Client: Which surface of the target does this nanobody cover? The target is a RelE/StbE family addiction module toxin from Chloroflexota, possibly just one domain of it.

Target sequence: MTYRLKLTRQARAEIDTLPGNMRQRIRRTIAQLAENPRPDNAKALRGELRGYYRVRIEAYRIIYTVDDDVVVVEVVRVAKRSPRTYDHL

Starting nanobody: QVQLQESGGGLVQPGGSLRLSCAASGDVFDIGVMGWYRQSPGKQRELVATILRNGRTRHVYSVKGRFTISRENAKNAWYLQMNSLKPEDTGVYYCHAALFFSPGSWGQGTQVTVSS

Here is the predicted structure of the unmutated complex.
Amino acid sequence: MTYRLKLTRQARAEIDTLPGNMRQRIRRTIAQLAENPRPDNAKALRGELRGYYRVRIEAYRIIYTVDDDVVVVEVVRVAKRSPRTYDHL
Amino acid sequence: QVQLQESGGGLVQPGGSLRLSCAASGDVFDIGVMGWYRQSPGKQRELVATILRNGRTRHVYSVKGRFTISRENAKNAWYLQMNSLKPEDTGVYYCHAALFFSPGSWGQGTQVTVSS
């Protein structure tokens, strides 16, 4: 029931630029996705971004995919965004 | 913002093949889903295929087995390989980028004409 975690090169780079306390919180949250890839605070993205999930930590968003067939969670973005037209992402 | 430019369209006989390319520039890491759409004369623009960053693809029924969407990460380029082309595939083909943090972007389109 434990998923294998993968991070894209982009997600790794984004995590490496985070402030130290936020970086540790983000890493802890990503590790928890291995045990529960769809926690209650995750949102399955809809519409044109269907196939992705998001977890929000303060202003940061962890964007990831879940492949249940090969039991993998892949984190594709860890980013801070504040666009008013796309707040629901 | 992301800018998209399609290429590879042209005139081809029924049964022929074409490969469309979509080159992306700008904030390319914000692209979550790349799609190919087409618009036939007198019809609305319709989805053809999509690909996610993890490589997962979807193709509409009318092109399944004939068209293949793919991505070349090193070039920020996406492709639509179109085989066994039919006159009904004629239309303007557009790539569309669905972005994680911005409104989506469209290319300008490339004409595909399948005729004897």

Consultant: It covers a stretch of strands, the neighboring loops and a little of a helix. All structures and binding outcomes here are computed, not measured. Numbering runs sequentially along each chain, with no antibody scheme.

In the binder's CDR1, Phe29 meets target Gln10, Asp30 forms a salt bridge with target Arg77, and Val33 rests against target Leu49 and Tyr52. That tyrosine also hydrogen-bonds to the backbones of binder Gly32 and Arg53. CDR2 reaches target Gly51 and Thr65, while CDR3 lays Phe100 and Phe101 across a largely nonpolar patch. This design is our initial baseline.

Client: What happens if binder Gly104 goes to Pro?

Consultant: The modelled interface is essentially unchanged, so the baseline stays. This CDR3 glycine has no consistent target contact, and proline only grazes target Glu48. A few contacts appear elsewhere, including binder His96 with Glu48, without apparent benefit.

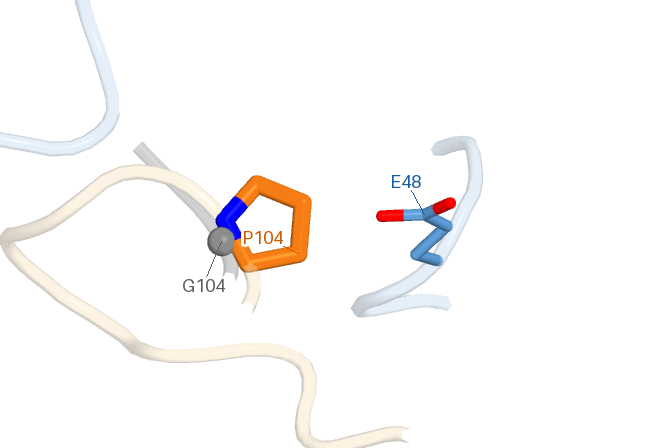
Gly104 to Pro near target Glu48, with the old side chain gray, the new one orange and target residues blue. Only one of the repeated predictions is pictured each time, with dashes for its possible hydrogen bonds; the text counts only contacts that most of the models share.

Client: How about Phe101 to Ile, also in CDR3?

Consultant: That replacement is predicted to diminish binding sharply. Phenylalanine lies against target Arg77, Ala79 and Leu89, whereas isoleucine merely brushes Arg77, Thr85, His88 and Leu89. A short, branched side chain probably cannot span the surface that a flat ring covers.

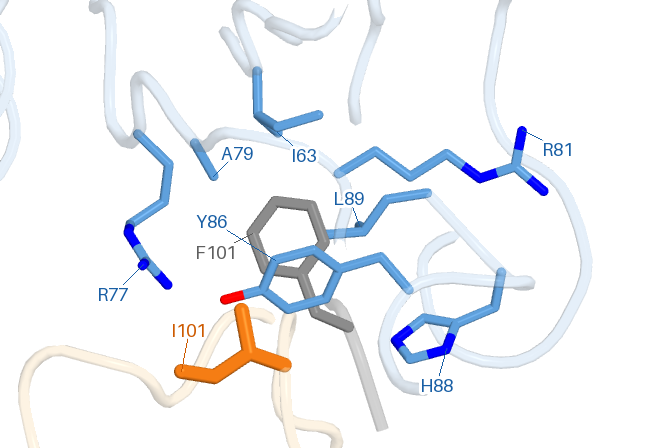
Phe101 to Ile, with target residues including Arg77, Ala79 and Leu89.

Client: And its neighbor, Phe100 to Trp?

Consultant: The modelled interface deteriorates severely. Both rings contact target Leu49, Tyr52, Ile63, Val76 and Arg77, so the contacts do not explain the drop. The larger indole may fit this site awkwardly.

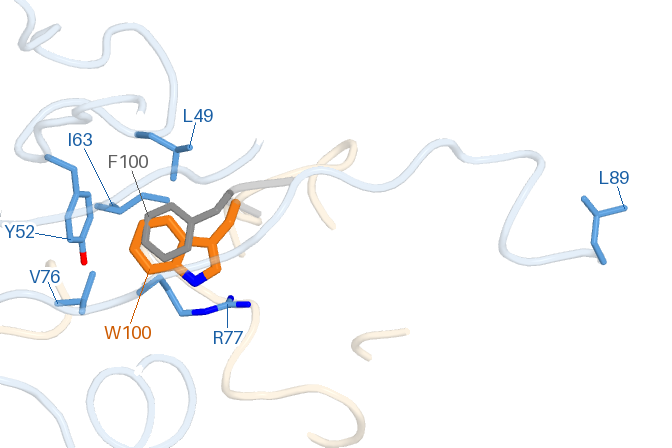
Phe100 to Trp among target Leu49, Tyr52, Ile63, Val76 and Arg77.

Client: In CDR2, what does Asn54 to Ser do?

Consultant: This mutant is less likely to bind, by the model. Asparagine sits against target Thr65, while the shorter serine only skims Thr65 and Glu74. Reduced reach may be the cost.

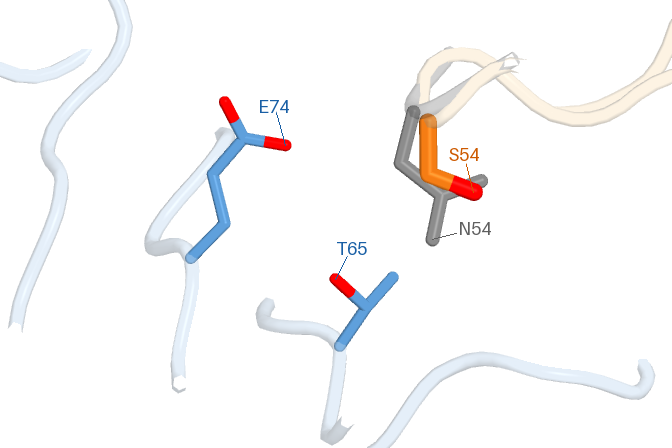
Asn54 to Ser beside target Thr65 and Glu74.

Client: What about Val33 to Glu in CDR1?

Consultant: It is far less likely to bind, by the model, which finds no reliable placement for the nanobody. Valine nestles against target Leu49 and Tyr52. Glutamate would put a negative charge on that nonpolar surface, near target Glu48, which is plausibly unfavorable.

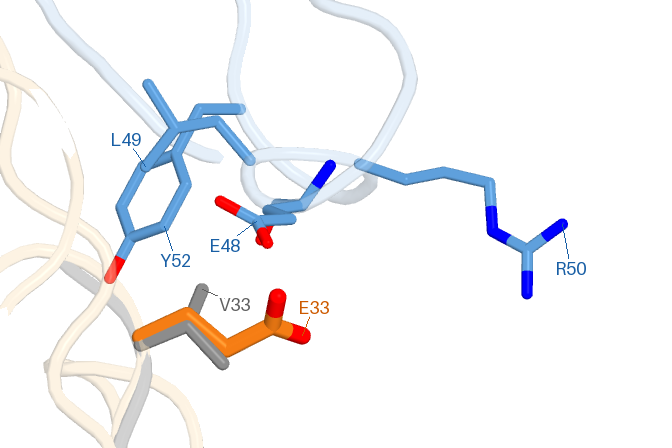
Val33 to Glu, overlaid on the baseline's pose, with target Glu48, Leu49, Arg50 and Tyr52.

Client: Suppose Asn54 goes to Leu?

Consultant: The modelled interface deteriorates greatly. Leucine keeps the contact with target Thr65 and adds Glu74, but a greasy group beside a carboxylate may hinder its hydration. Together with the serine mutant, this suggests a preference for a polar side chain of asparagine's size.

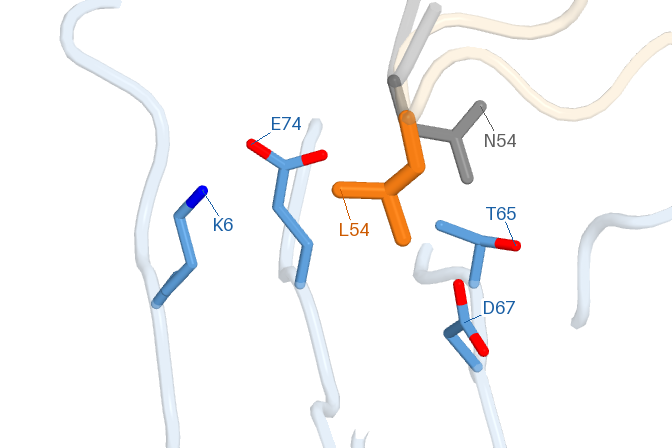
Asn54 to Leu near target Lys6, Thr65, Asp67 and Glu74.

Client: How does Phe101 to Leu fare?

Consultant: It is predicted to diminish binding, though less than isoleucine does. Leucine still meets target Arg77 and Ala79 but gives up Leu89, and binder Phe29 and Asn54 lose their contacts with target Gln10 and Thr65. Hydrophobicity alone seems an incomplete substitute for the ring.

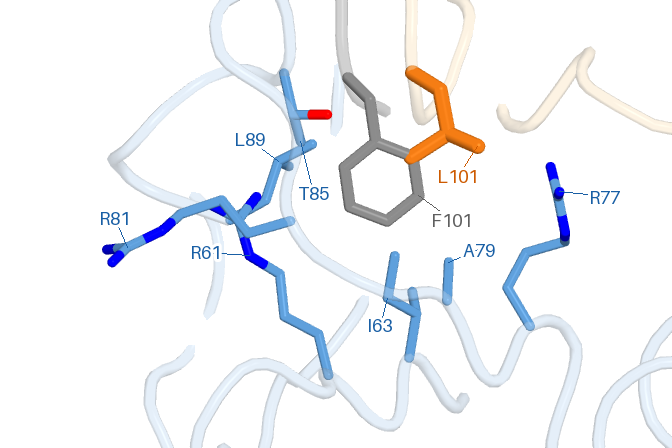
Phe101 to Leu, with target residues including Arg77, Ala79 and Leu89.

Client: And Leu52 to Met in CDR2?

Consultant: The modelled interface improves, and this mutant becomes the baseline. Methionine lies against target Gly51 and Tyr52, just as leucine does. Elsewhere, binder Ala98 gains target Leu49, binder Phe101 trades target Arg77 for Ile63, and binder Asn54 leaves target Thr65. The flexible side chain may let the loops settle differently, but the contacts give no clear cause.

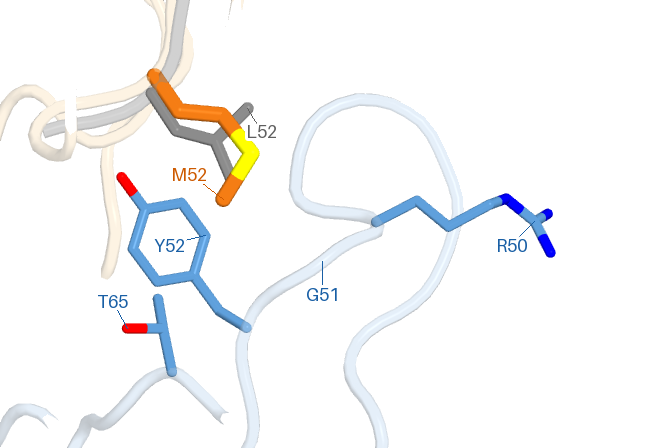
Leu52 to Met beside target Arg50, Gly51, Tyr52 and Thr65.

Client: With Met52 in place, what does Phe100 to Tyr do?

Consultant: It is predicted to diminish binding drastically, and the model cannot settle on a bound arrangement. Tyrosine adds only a hydroxyl, but among target Leu49, Ile63 and Val76 that group may lack both room and a hydrogen-bond partner.

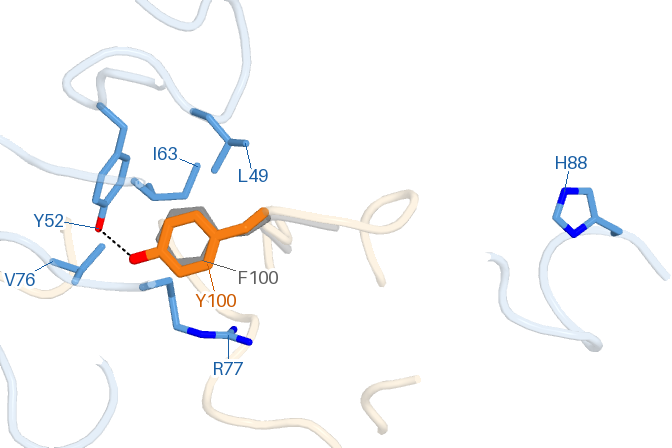
Phe100 to Tyr, with target residues including Leu49, Tyr52, Ile63 and Val76.

Client: What about Phe100 to Pro?

Consultant: That mutant is much less likely to bind, by the model, again with no trustworthy pose. Proline removes the ring that reaches from target Leu49 to Arg77, and it constrains the backbone, which could distort CDR3.

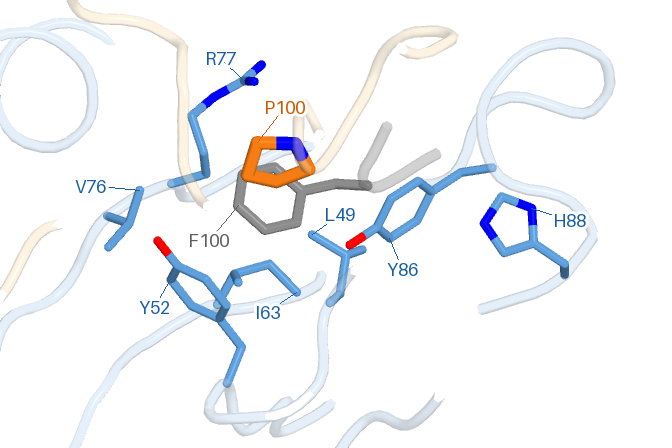
Phe100 to Pro, with target residues including Leu49, Tyr52, Ile63 and Arg77.

Client: How about Arg53 to Gln in CDR2?

Consultant: This replacement is predicted to boost binding, so it joins Met52 in the baseline. The backbone hydrogen bond to target Tyr52 persists. Binder Phe101 regains target Arg77, and binder Phe29 now leans against that arginine instead of hydrogen-bonding to it through the backbone. Shedding a positive charge may help on this arginine-rich surface, provided the new side chain also fits.

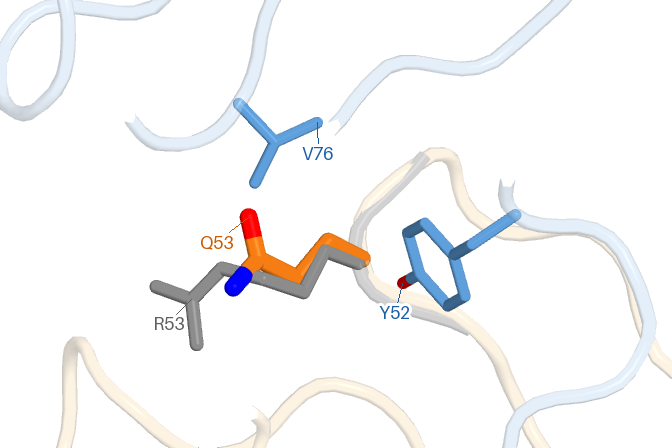
Arg53 to Gln beside target Tyr52 and Val76.

Client: What does Phe101 to Ile do on this baseline?

Consultant: The modelled interface deteriorates. Phenylalanine here spans target Arg61, Ile63, Arg77, Ala79 and Leu89, and isoleucine retains only Ala79. The ring's breadth appears useful in both backgrounds.

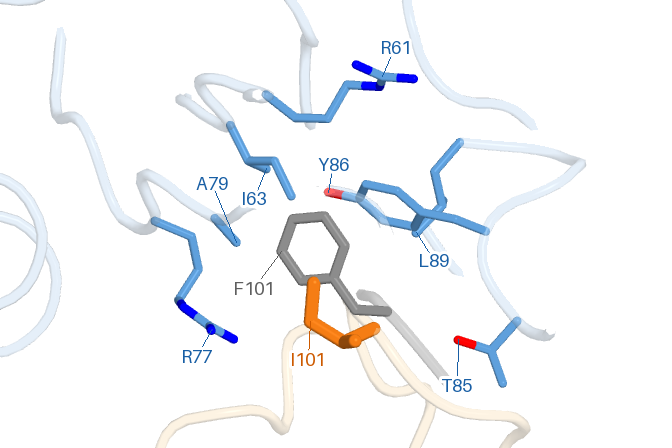
Phe101 to Ile, with target residues including Arg61, Ile63, Arg77, Ala79 and Leu89.

Client: And Gln53 to Asn?

Consultant: By the model, it is less likely to bind. Asparagine keeps the backbone bond to target Tyr52 and adds contact with Val76. However, binder Phe29 and Phe101 stop resting against target Arg77, although Phe29 recovers its backbone bond there. Both amides are neutral, so length seems to matter too.

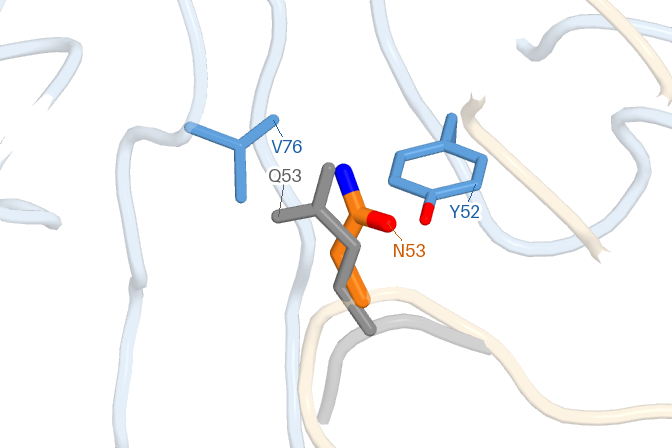
Gln53 to Asn beside target Tyr52 and Val76.

Client: What happens with Phe100 to Val?

Consultant: Predicted binding diminishes steeply. Valine touches only target Ile63, giving up Leu49, Tyr52, Val76 and Arg77. It is nonpolar but probably too small to fill the site.

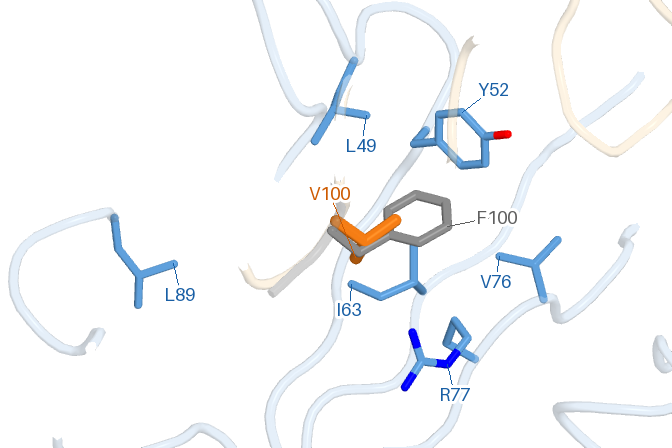
Phe100 to Val, with target residues including Leu49, Tyr52, Ile63 and Val76.

Client: And Phe100 to Ile?

Consultant: The modelled interface deteriorates, though less than with valine. Isoleucine likewise reaches only target Ile63, while binder Met52 and Gln53 pick up target Thr65 and Val76. Its extra carbon may fill a little more space, but phenylalanine's size and shape appear to suit the site better.

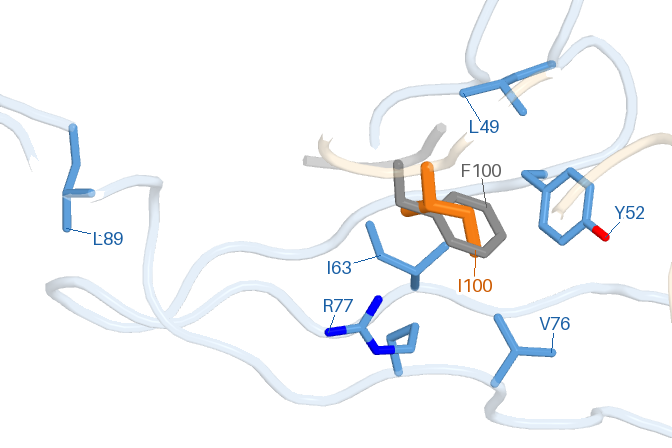
Phe100 to Ile, with target residues including Leu49, Tyr52, Ile63 and Val76.

Client: In CDR1, what about Gly32 to Arg?

Consultant: It is predicted to diminish binding. Arginine keeps the backbone bond to target Tyr52, lies against that residue and hydrogen-bonds to Gln10. It also brings a positive charge close to target Arg77. Binder Asp30 loses its salt bridge to Arg77, and binder Phe29 loses both Gln10 and Arg77. Repulsion and crowding probably outweigh the new contacts.

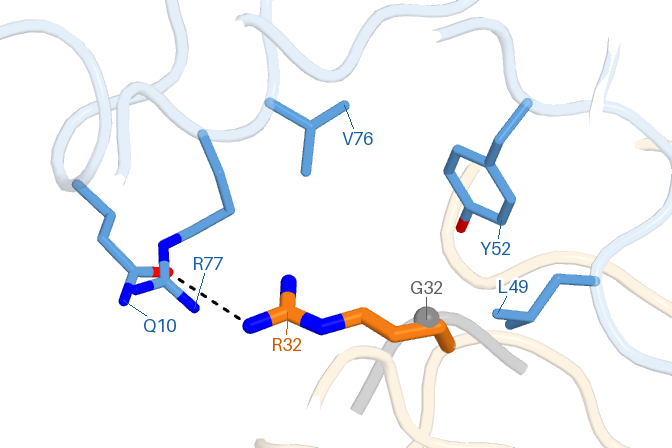
Gly32 to Arg near target Gln10, Leu49, Tyr52, Val76 and Arg77.

Client: How does Phe29 to Tyr fare?

Consultant: The mutant is about as likely to bind as the baseline, by the model, so Phe29 stays. Either ring in this CDR1 position meets target Gln10 and Arg77. These polar neighbors presumably accommodate a hydroxyl more easily than the surroundings of binder Phe100 do.

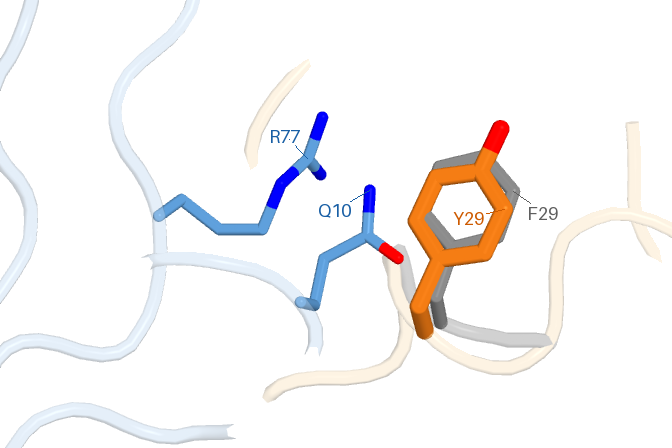
Phe29 to Tyr beside target Gln10 and Arg77.

Client: What if Met52 goes back to Leu?

Consultant: The modelled interface holds steady, and the baseline keeps methionine. Both side chains contact target Gly51 and Tyr52, and binder Gln53 gains target Val76. Methionine's earlier advantage is not evident with Gln53 present, so it may depend on context.

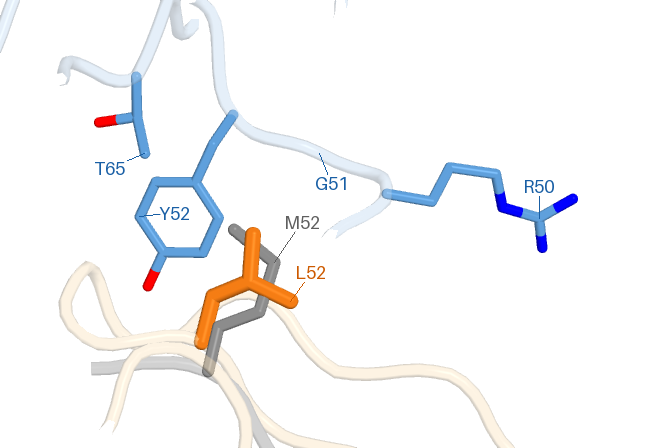
Met52 to Leu beside target Arg50, Gly51, Tyr52 and Thr65.

Client: And Gln53 to Leu?

Consultant: That replacement is predicted to diminish binding. Leucine preserves the backbone bond to target Tyr52 and touches Val76, but binder Phe29 loses its contact with target Arg77. As with asparagine, reaching Val76 does not compensate. Glutamine's combination of length, polarity and neutrality may be what suits this position.

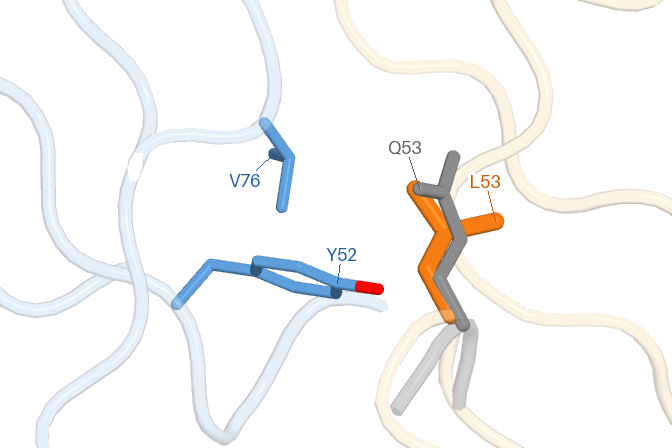
Gln53 to Leu beside target Tyr52 and Val76.

Client: Which design comes out best overall?

Consultant: The one carrying Leu52 to Met and Arg53 to Gln. It is far more likely to bind than the starting nanobody, by the model, and its interface is confidently predicted. It also shows a salt bridge between binder Arg56 and target Asp67.

Final nanobody: QVQLQESGGGLVQPGGSLRLSCAASGDVFDIGVMGWYRQSPGKQRELVATIMQNGRTRHVYSVKGRFTISRENAKNAWYLQMNSLKPEDTGVYYCHAALFFSPGSWGQGTQVTVSS

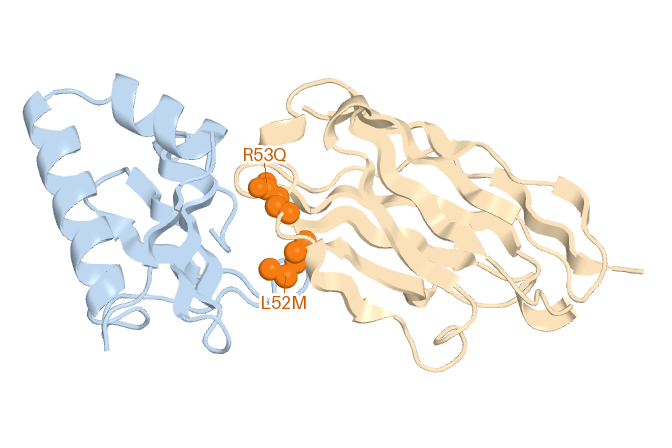
The whole final complex, with the target pale blue, the binder pale orange and side chains that differ from the start as orange spheres.

Client: So what does this target want from a binder?

Consultant: The predictions favor phenylalanines at binder positions 100 and 101. Phe100 fills the site formed by target Leu49, Tyr52, Ile63, Val76 and Arg77, while Phe101 extends the coverage to Arg61, Ala79 and Leu89.

In CDR1, they favor nonpolar Val33 against target Leu49 and Tyr52, compact Gly32, and an arrangement that preserves the salt bridge from Asp30 to target Arg77. Position 29 accepts phenylalanine or tyrosine. In CDR2, they favor glutamine at 53 and asparagine at 54, with methionine or leucine at 52 once Gln53 is present.

They argue against larger, hydroxylated or aliphatic replacements at 100, aliphatic ones at 101, glutamate at 33, arginine at 32 and leucine at 53 or 54. New contacts alone are a poor guide, since several mutants gain some and still have weaker predicted binding.